The target is single-stranded DNA-binding protein from Chitinophagaceae.

Target sequence: MSNVKNNVQLIGHMGADPEVRTLENGTKMTRIRLATTERYKNKQGVWQDETTWHNIVAWEGVAEKAEKFLKKGAHILLEGKLTSRHYTSPNNEKKFVYEVRATNFILLDKKEMEKSSTHNAVEKEEALPF

Starting nanobody, numbered sequentially along the chain: QVQLQESGGGLVQAGGSLRLSCAASGSIDGIDMMGWYRQAPGKEREFVATIQSDGYPNYADSVKGRFTISRDNAKNTVYLQMNSLKPEDTAVYYCAVIVFLGEESFDDKTYWGQGTQVTVSS

Here is the predicted structure of the unmutated complex.
Amino acid sequence: MSNVKNNVQLIGHMGADPEVRTLENGTKMTRIRLATTERYKNKQGVWQDETTWHNIVAWEGVAEKAEKFLKKGAHILLEGKLTSRHYTSPNNEKKFVYEVRATNFILLDKKEMEKSSTHNAVEKEEALPF
Amino acid sequence: QVQLQESGGGLVQAGGSLRLSCAASGSIDGIDMMGWYRQAPGKEREFVATIQSDGYPNYADSVKGRFTISRDNAKNTVYLQMNSLKPEDTAVYYCAVIVFLGEESFDDKTYWGQGTQVTVSS
Repeated sequence: MSNVKNNVQLIGHMGADPEVRTLENGTKMTRIRLATTERYKNKQGVWQDETTWHNIVAWEGVAEKAEKFLKKGAHILLEGKLTSRHYTSPNNEKKFVYEVRATNFILLDKKEMEKSSTHNAVEKEEALPF
Repeated sequence: QVQLQESGGGLVQAGGSLRLSCAASGSIDGIDMMGWYRQAPGKEREFVATIQSDGYPNYADSVKGRFTISRDNAKNTVYLQMNSLKPEDTAVYYCAVIVFLGEESFDDKTYWGQGTQVTVSS
């Protein structure tokens, strides 16, 4: 059951390979850079693209899935939660960082469809009665 | 810079319960993750549970359903409620506090407690 109070869904493309790291305490995490692009027509009637970059962090099992299946250019549907944190900059100012914590993602490109089909190819019976 | 004070360890019979606490103090502004790790004699330290500032938890498979992690951000304190304890849960339990130090990198700092002994007898 999804968290209706804080739920983010994004469809877009990976801008880089996922950055995988194990923290000092042994926790596995992956940072994901995801671009979403929307087209709109401006006041002069000209189509424009607006690209938004999202900082996404995945933990443990989701991080492992991302490491295994994602690469630069991957087209995905990502579900997560909007989170924030802060840190103190060198000039003693509090800075806020907003990130999406990924809870799941689905590959949307042709390779995902082909991979799924190939997994079942031996059992396909297009010309057979069973 | 960050001092960790663990409490709640002790001796308990199998099937029993214990609640560990760890309070963080010192010159730290905002704690991103808190957690518990454990180390039995002759073994490597292993992950038990972590919790993020918004309450998002992660558990090792060996403790799911028996242990519950929680935190109180106002007190900078993390708790581990350990139920249905087994002899294999016997270990020194270490509190860990993780802060992220920047925007663009995996620049993190982990602070460790000195540990509290948990002993589960048959």

All structures and outcomes here are computed predictions, with no experimental confirmation.

The first round makes G30A/F100Y/D107G in the binder. Phe100, in CDR3, rests against target Leu23, Trp59 and Arg85, while Gly30 and Asp107 only graze target His86 and Arg21, respectively. The variant is predicted to bind far more poorly than the start, which stays the parent. No reliable pose emerges, so contacts cannot explain the loss.

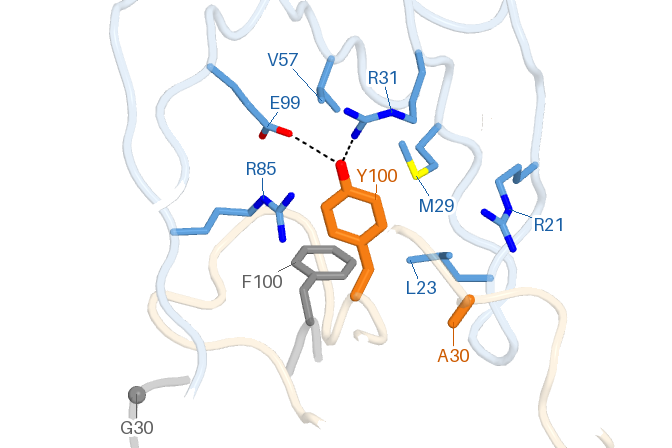
F100Y and G30A are shown near target Leu23, Met29 and Arg85, with old side chains gray, new ones orange and target residues blue. Here and below, any dashes link polar atoms that lie close in one sampled model; only those that persist from model to model count as bonds in the text.

Next comes G30N/E104T/S105Y/D108E. Asp108 forms a salt bridge with target Arg21, Gly30 and Ser105 skim target His86 and Arg31, and Glu104 has no steady partner. The predicted verdict is a large improvement, and this becomes the parent. Tyr105 lies against target Met29, Val57, Trp59 and Arg85 and hydrogen-bonds to Glu99. Asn30 meets target His86, and Glu108 hydrogen-bonds to target Asn25 and the Glu24 backbone, though binder Asp29 loses its salt bridge to target Lys94. Tyrosine plausibly fills a partly hydrophobic patch that serine cannot reach, but its contribution is not isolated.

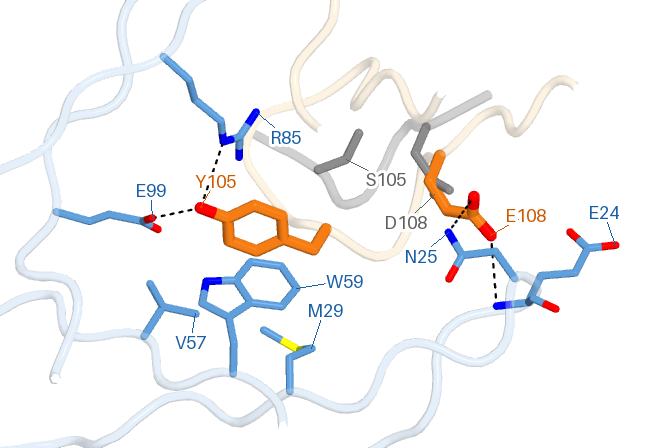
S105Y and D108E appear with target Glu24, Asn25, Trp59 and Glu99, the old binder laid onto the new pose.

N30F/Y56K/F100Y changes Asn30 on target His86, CDR2's Tyr56 on target Trp59 and Arg101, and Phe100 on target Leu23, Trp59 and Arg85. Binding is expected to fall sharply, and the parent stays. The binder cannot be placed with confidence. Lysine may be repelled by target Arg101, and both variants carrying F100Y fare badly, hinting that a hydroxyl fits poorly there.

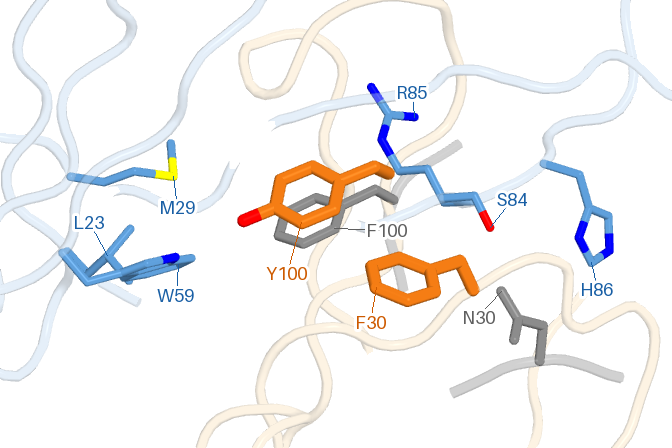
F100Y and N30F are drawn with target Leu23, Trp59, Arg85 and His86.

Round four is I98T/G102S/F106D. Ile98 leans on target Asn25, the Gly102 backbone hydrogen-bonds to target Arg85, and Phe106 lies on target Arg21. The result is a better predicted binder and is carried forward. Thr98 now hydrogen-bonds to target Asn25, probably a better match for that polar amide. Ser102 keeps the backbone bond, and Asp106 hardly reaches target Arg21. Binder Glu103 and Thr104 gain contact with target Val97 and Arg31, so CDR3 may also be better seated.

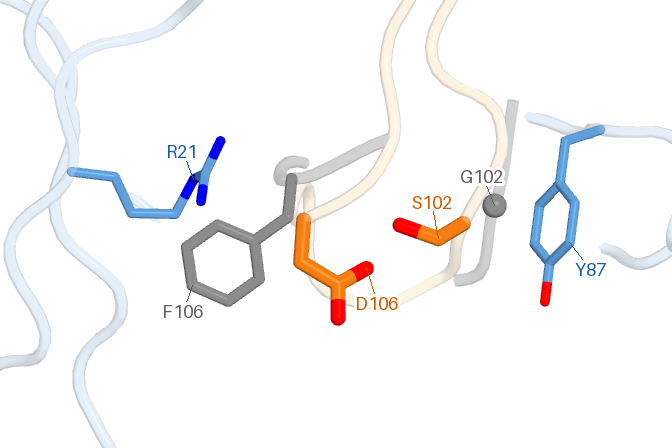
G102S and F106D are shown with target Arg21 and Tyr87.

Q52F/D106F/E108Y follows. Gln52 hydrogen-bonds to target Arg101, Asp106 grazes target Arg21, and Glu108 now forms a salt bridge with that arginine while lying along target Leu23 and Glu24. The computed verdict is severe impairment. Phe52 meets target Trp59, Phe106 returns to target Arg21, and Tyr108 stays on target Leu23 and Glu24. The rings apparently do not repay the lost hydrogen bond and salt bridge.

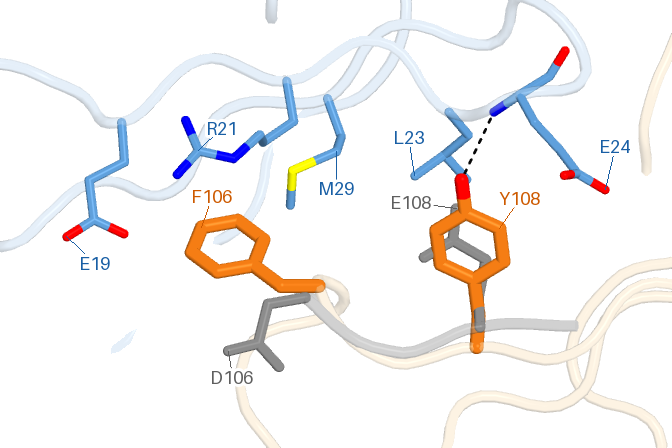
E108Y and D106F appear beside target Arg21, Leu23 and Glu24.

From the same parent, M33I/Q52F/E108Y again replaces those two arginine partners, along with Met33, which touches target Thr27 and Trp59. Binding is expected to fall. Ile33 keeps only target Trp59, Phe52 lies against target Trp59 and Arg101 without a hydrogen bond, and Tyr108 again lacks the salt bridge. Suspicion falls on the shared pair, Q52F/E108Y, though neither is tested alone.

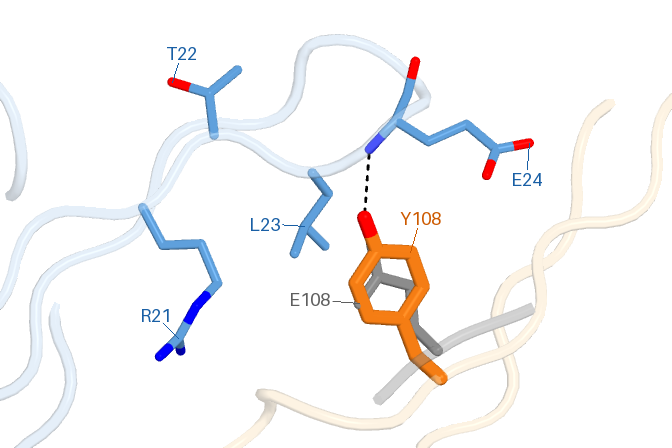
E108Y is drawn with target Arg21, Thr22, Leu23 and Glu24.

Round seven makes D54L/T104S/Y105W. Asp54 pairs with target Lys81 and Arg101, Thr104 touches target Arg31, and Tyr105 hydrogen-bonds to target Arg85 and Glu99. This is predicted to be a much poorer binder than the parent. Leu54 reaches target Thr83 but forfeits the salt bridges, and Ser104 makes only glancing contact. Trp105 covers much the same patch as tyrosine, without the hydrogen bond to target Arg85. Lost polar pairing is the likely cost.

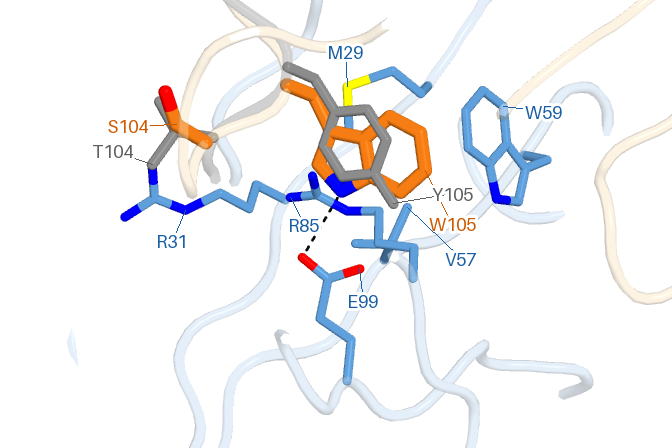
Y105W and T104S are shown with target Arg31, Trp59, Arg85 and Glu99.

Q52W/F100D/T110K alters Gln52 at target Arg101, Phe100 at target Leu23, Trp59 and Arg85, and Thr110, which brushes target Glu24 and Asn25. The prediction is a large impairment. There is no dependable pose to read, but a small carboxylate seems a poor substitute for a ring lying against leucine and tryptophan.

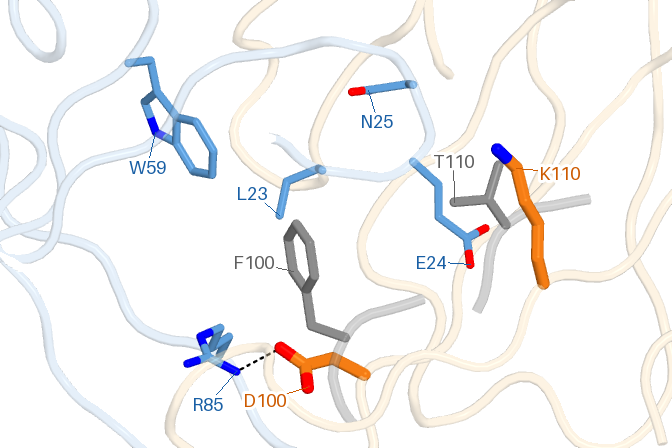
F100D and T110K appear with target Leu23, Glu24, Trp59 and Arg85.

In N30G/S102G/T104W/Y105A, the outgoing Asn30, Ser102 and Thr104 contact target His86, Arg85 and Arg31, respectively, and Tyr105 spans target Met29, Trp59, Arg85 and Glu99. Modelled binding falls, so the parent stands. Gly30 loses contact, Gly102 keeps the backbone bond, and Ala105 retains only target Trp59. Trp104 spreads over target Arg31, Ile32, Arg33 and Asn55, which may partly offset the missing tyrosine.

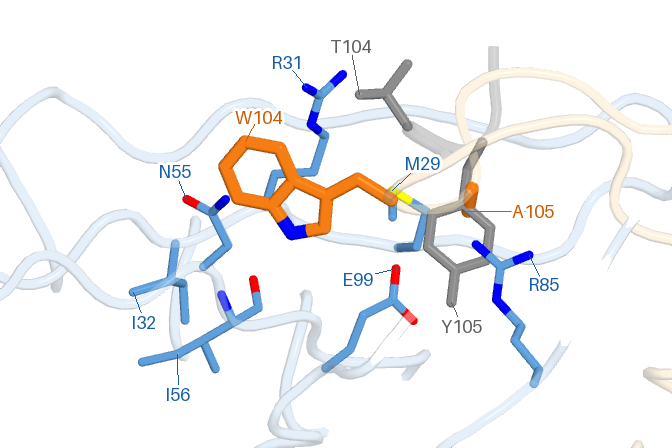
Y105A and T104W are drawn with target Met29, Arg31, Asn55 and Glu99.

Round ten is M33A/Y56F/E103K/Y105F. Met33 and Tyr56 both touch target Trp59, Glu103 rests on target Tyr87 and Val97, and Tyr105 bonds to target Arg85 and Glu99. The variant is predicted to bind far less well, and its placement is uncertain. Removing the Tyr105 hydroxyl or bringing lysine near target Arg85 could each contribute.

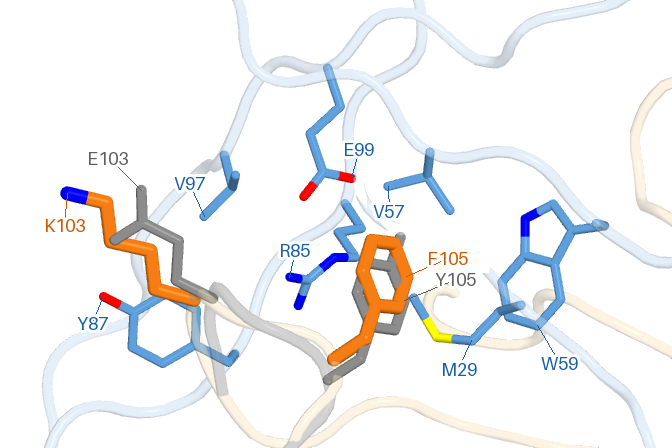
Y105F and E103K are shown with target Arg85, Tyr87, Val97 and Glu99.

D54E/Y105Q/D106G changes the acid paired with target Lys81 and Arg101, the tyrosine on target Met29 and Trp59, and the aspartate grazing target Arg21. The computed verdict is a heavy loss, with no trustworthy pose. Glutamine presumably cannot replace the ring's broad surface, and the effect of lengthening the acid cannot be separated out.

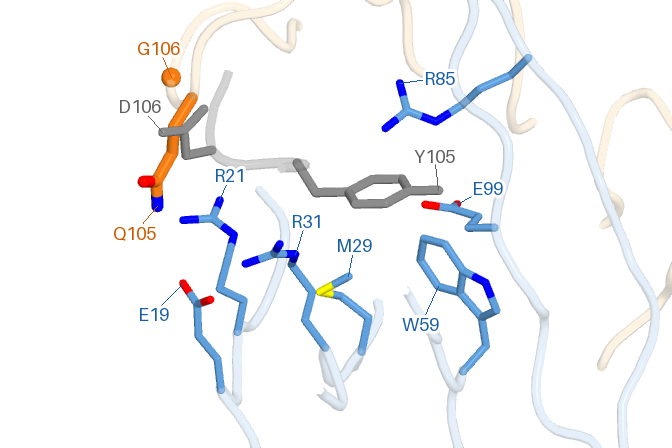
Y105Q and D106G appear near target Arg21, Trp59 and Glu99, the variant laid onto the parent's pose.

T50H/T104L/Y105W replaces Thr50, just within reach of target Thr27, Thr104 on target Arg31, and Tyr105, bonded to target Arg85 and Glu99. Binding is expected to drop steeply. His50 settles on target Thr27 and Leu104 on target Arg31, but Trp105 again lacks the hydrogen bond to target Arg85. Binder Phe100 loses that arginine in both Trp105 variants, and here target Trp59 too, suggesting that the larger ring disturbs it.

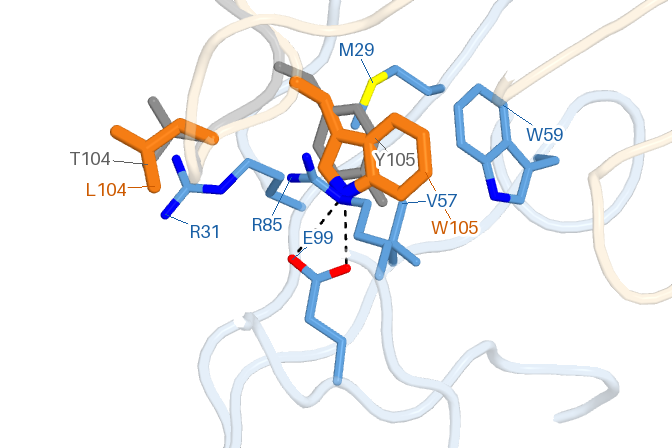
Y105W and T104L are drawn with target Arg31, Trp59, Arg85 and Glu99.

F100R/D106H/T110R exchanges the ring on target Leu23, Trp59 and Arg85, plus two residues that lightly touch target Arg21, Glu24 and Asn25. The predicted result is a much weaker binder. The pose shifts, with Arg100 moving to target Tyr87 and Thr88, Arg110 pairing with target Glu24, and His106 staying peripheral. The new salt bridge apparently cannot make up for the lost aromatic contact.

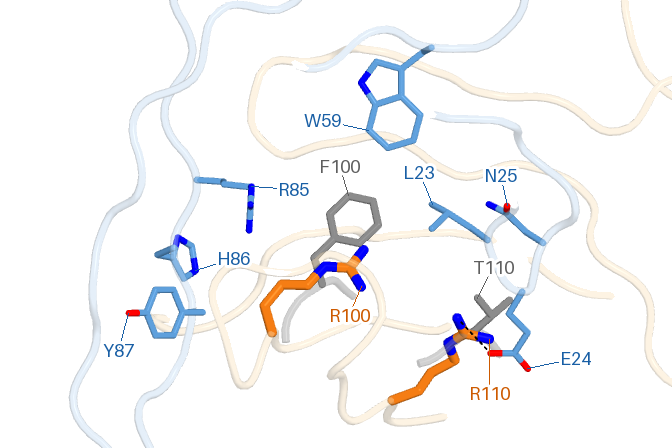
F100R and T110R are shown with target Glu24, Trp59, Arg85 and Tyr87.

Still on the round-four parent, M33I/Q52H/P57T changes Met33 on target Thr27 and Trp59, Gln52 bonded to target Arg101, and Pro57, which has no stable contact. The predicted verdict is improvement, giving a new parent. His52 lies on target Trp59, Ile33 only skims the target, and Thr57 stays clear. Binder Asp54 gains target Thr83, and binder Tyr56 and Asn58 make new contacts with target Glu60, while framework Tyr37 loosens its hold. CDR2 may be better seated, since reaching target Trp59 was not enough in the Phe52 variants, but no single mutation can take the credit.

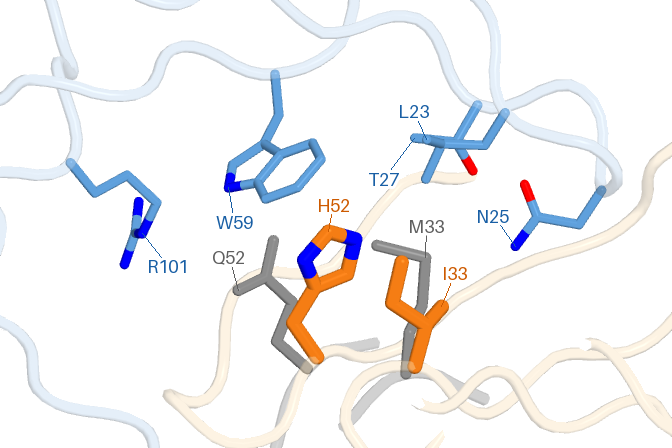
M33I and Q52H appear with target Thr27, Trp59 and Arg101.

Next is T50I/T98N/L101E. Thr98 hydrogen-bonds to target Asn25, Thr50 grazes target Thr27, and Leu101 brushes target Tyr87 and Thr88. Binding is expected to fall a long way. Asn98 keeps the hydrogen bond and the other two remain marginal, so local contacts explain little. Further off, binder Asp54 and Tyr56 lose target Thr83 and Trp59, respectively.

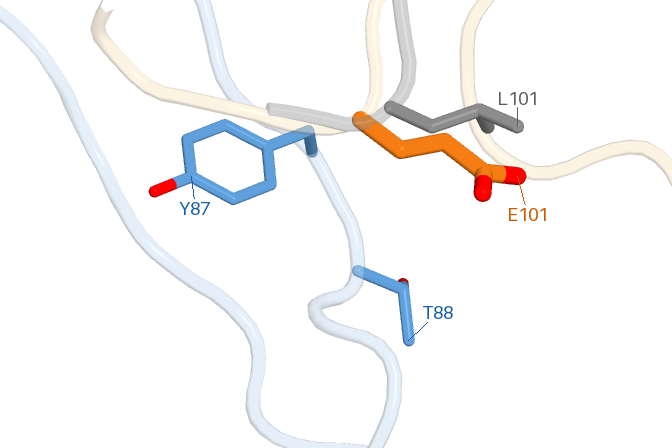
L101E is drawn beside target Tyr87 and Thr88.

N30F/F100R/Y105Q replaces Asn30 on target His86 and the two CDR3 rings that share target Trp59. The variant is predicted to be far poorer than the parent. Phe30 touches target Arg85 and His86. Arg100 forms a salt bridge with target Glu99 but sits near the like-charged Arg85, and Gln105 keeps only target Met29 and Glu99. Repulsion and lost aromatic surface probably both count.

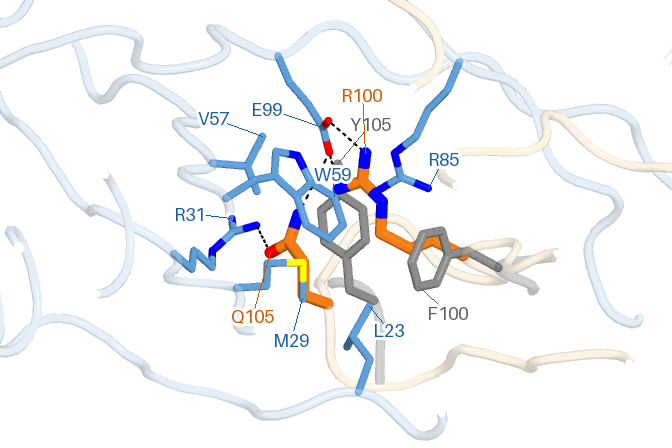
Y105Q and F100R are shown with target Met29, Trp59, Arg85 and Glu99.

The best design is the round-fourteen parent, G30N/M33I/Q52H/P57T/I98T/G102S/E104T/S105Y/F106D/D108E. It has a confidently modelled interface and is predicted to bind far better than the start.

Final sequence: QVQLQESGGGLVQAGGSLRLSCAASGSIDNIDIMGWYRQAPGKEREFVATIHSDGYTNYADSVKGRFTISRDNAKNTVYLQMNSLKPEDTAVYYCAVTVFLSETYDDEKTYWGQGTQVTVSS

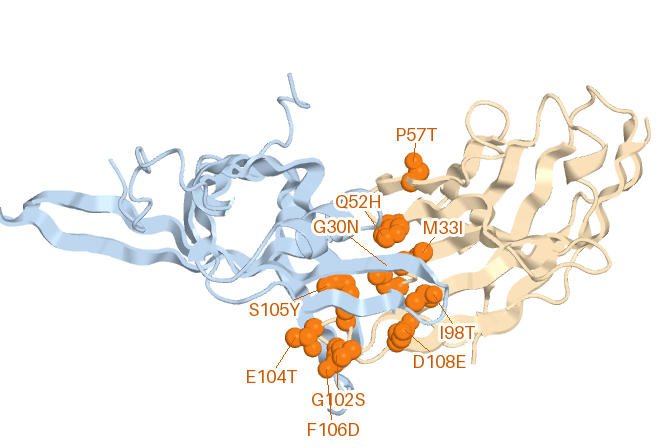
The whole final complex is shown with the target pale blue, the binder pale orange and side chains that differ from the start as orange spheres.

The predictions favor an aromatic center ringed by polar partners. In the binder, that means Phe100 against target Leu23 and Trp59, and Tyr105 covering target Met29, Val57 and Trp59 while hydrogen-bonding to Arg85 and Glu99. Around them, the favored designs put acids at 54 and 108 for target Arg101 and Arg21, His52 and Tyr56 on target Trp59, and small polar residues at 30 and 98 for target His86 and Asn25.

The predictions disfavor a charge or hydroxyl at binder position 100, any tested replacement of Tyr105 or Asp54, and phenylalanine at 52 combined with tyrosine at 108. Because the mutations always come in groups, these preferences are inferred from recurring patterns.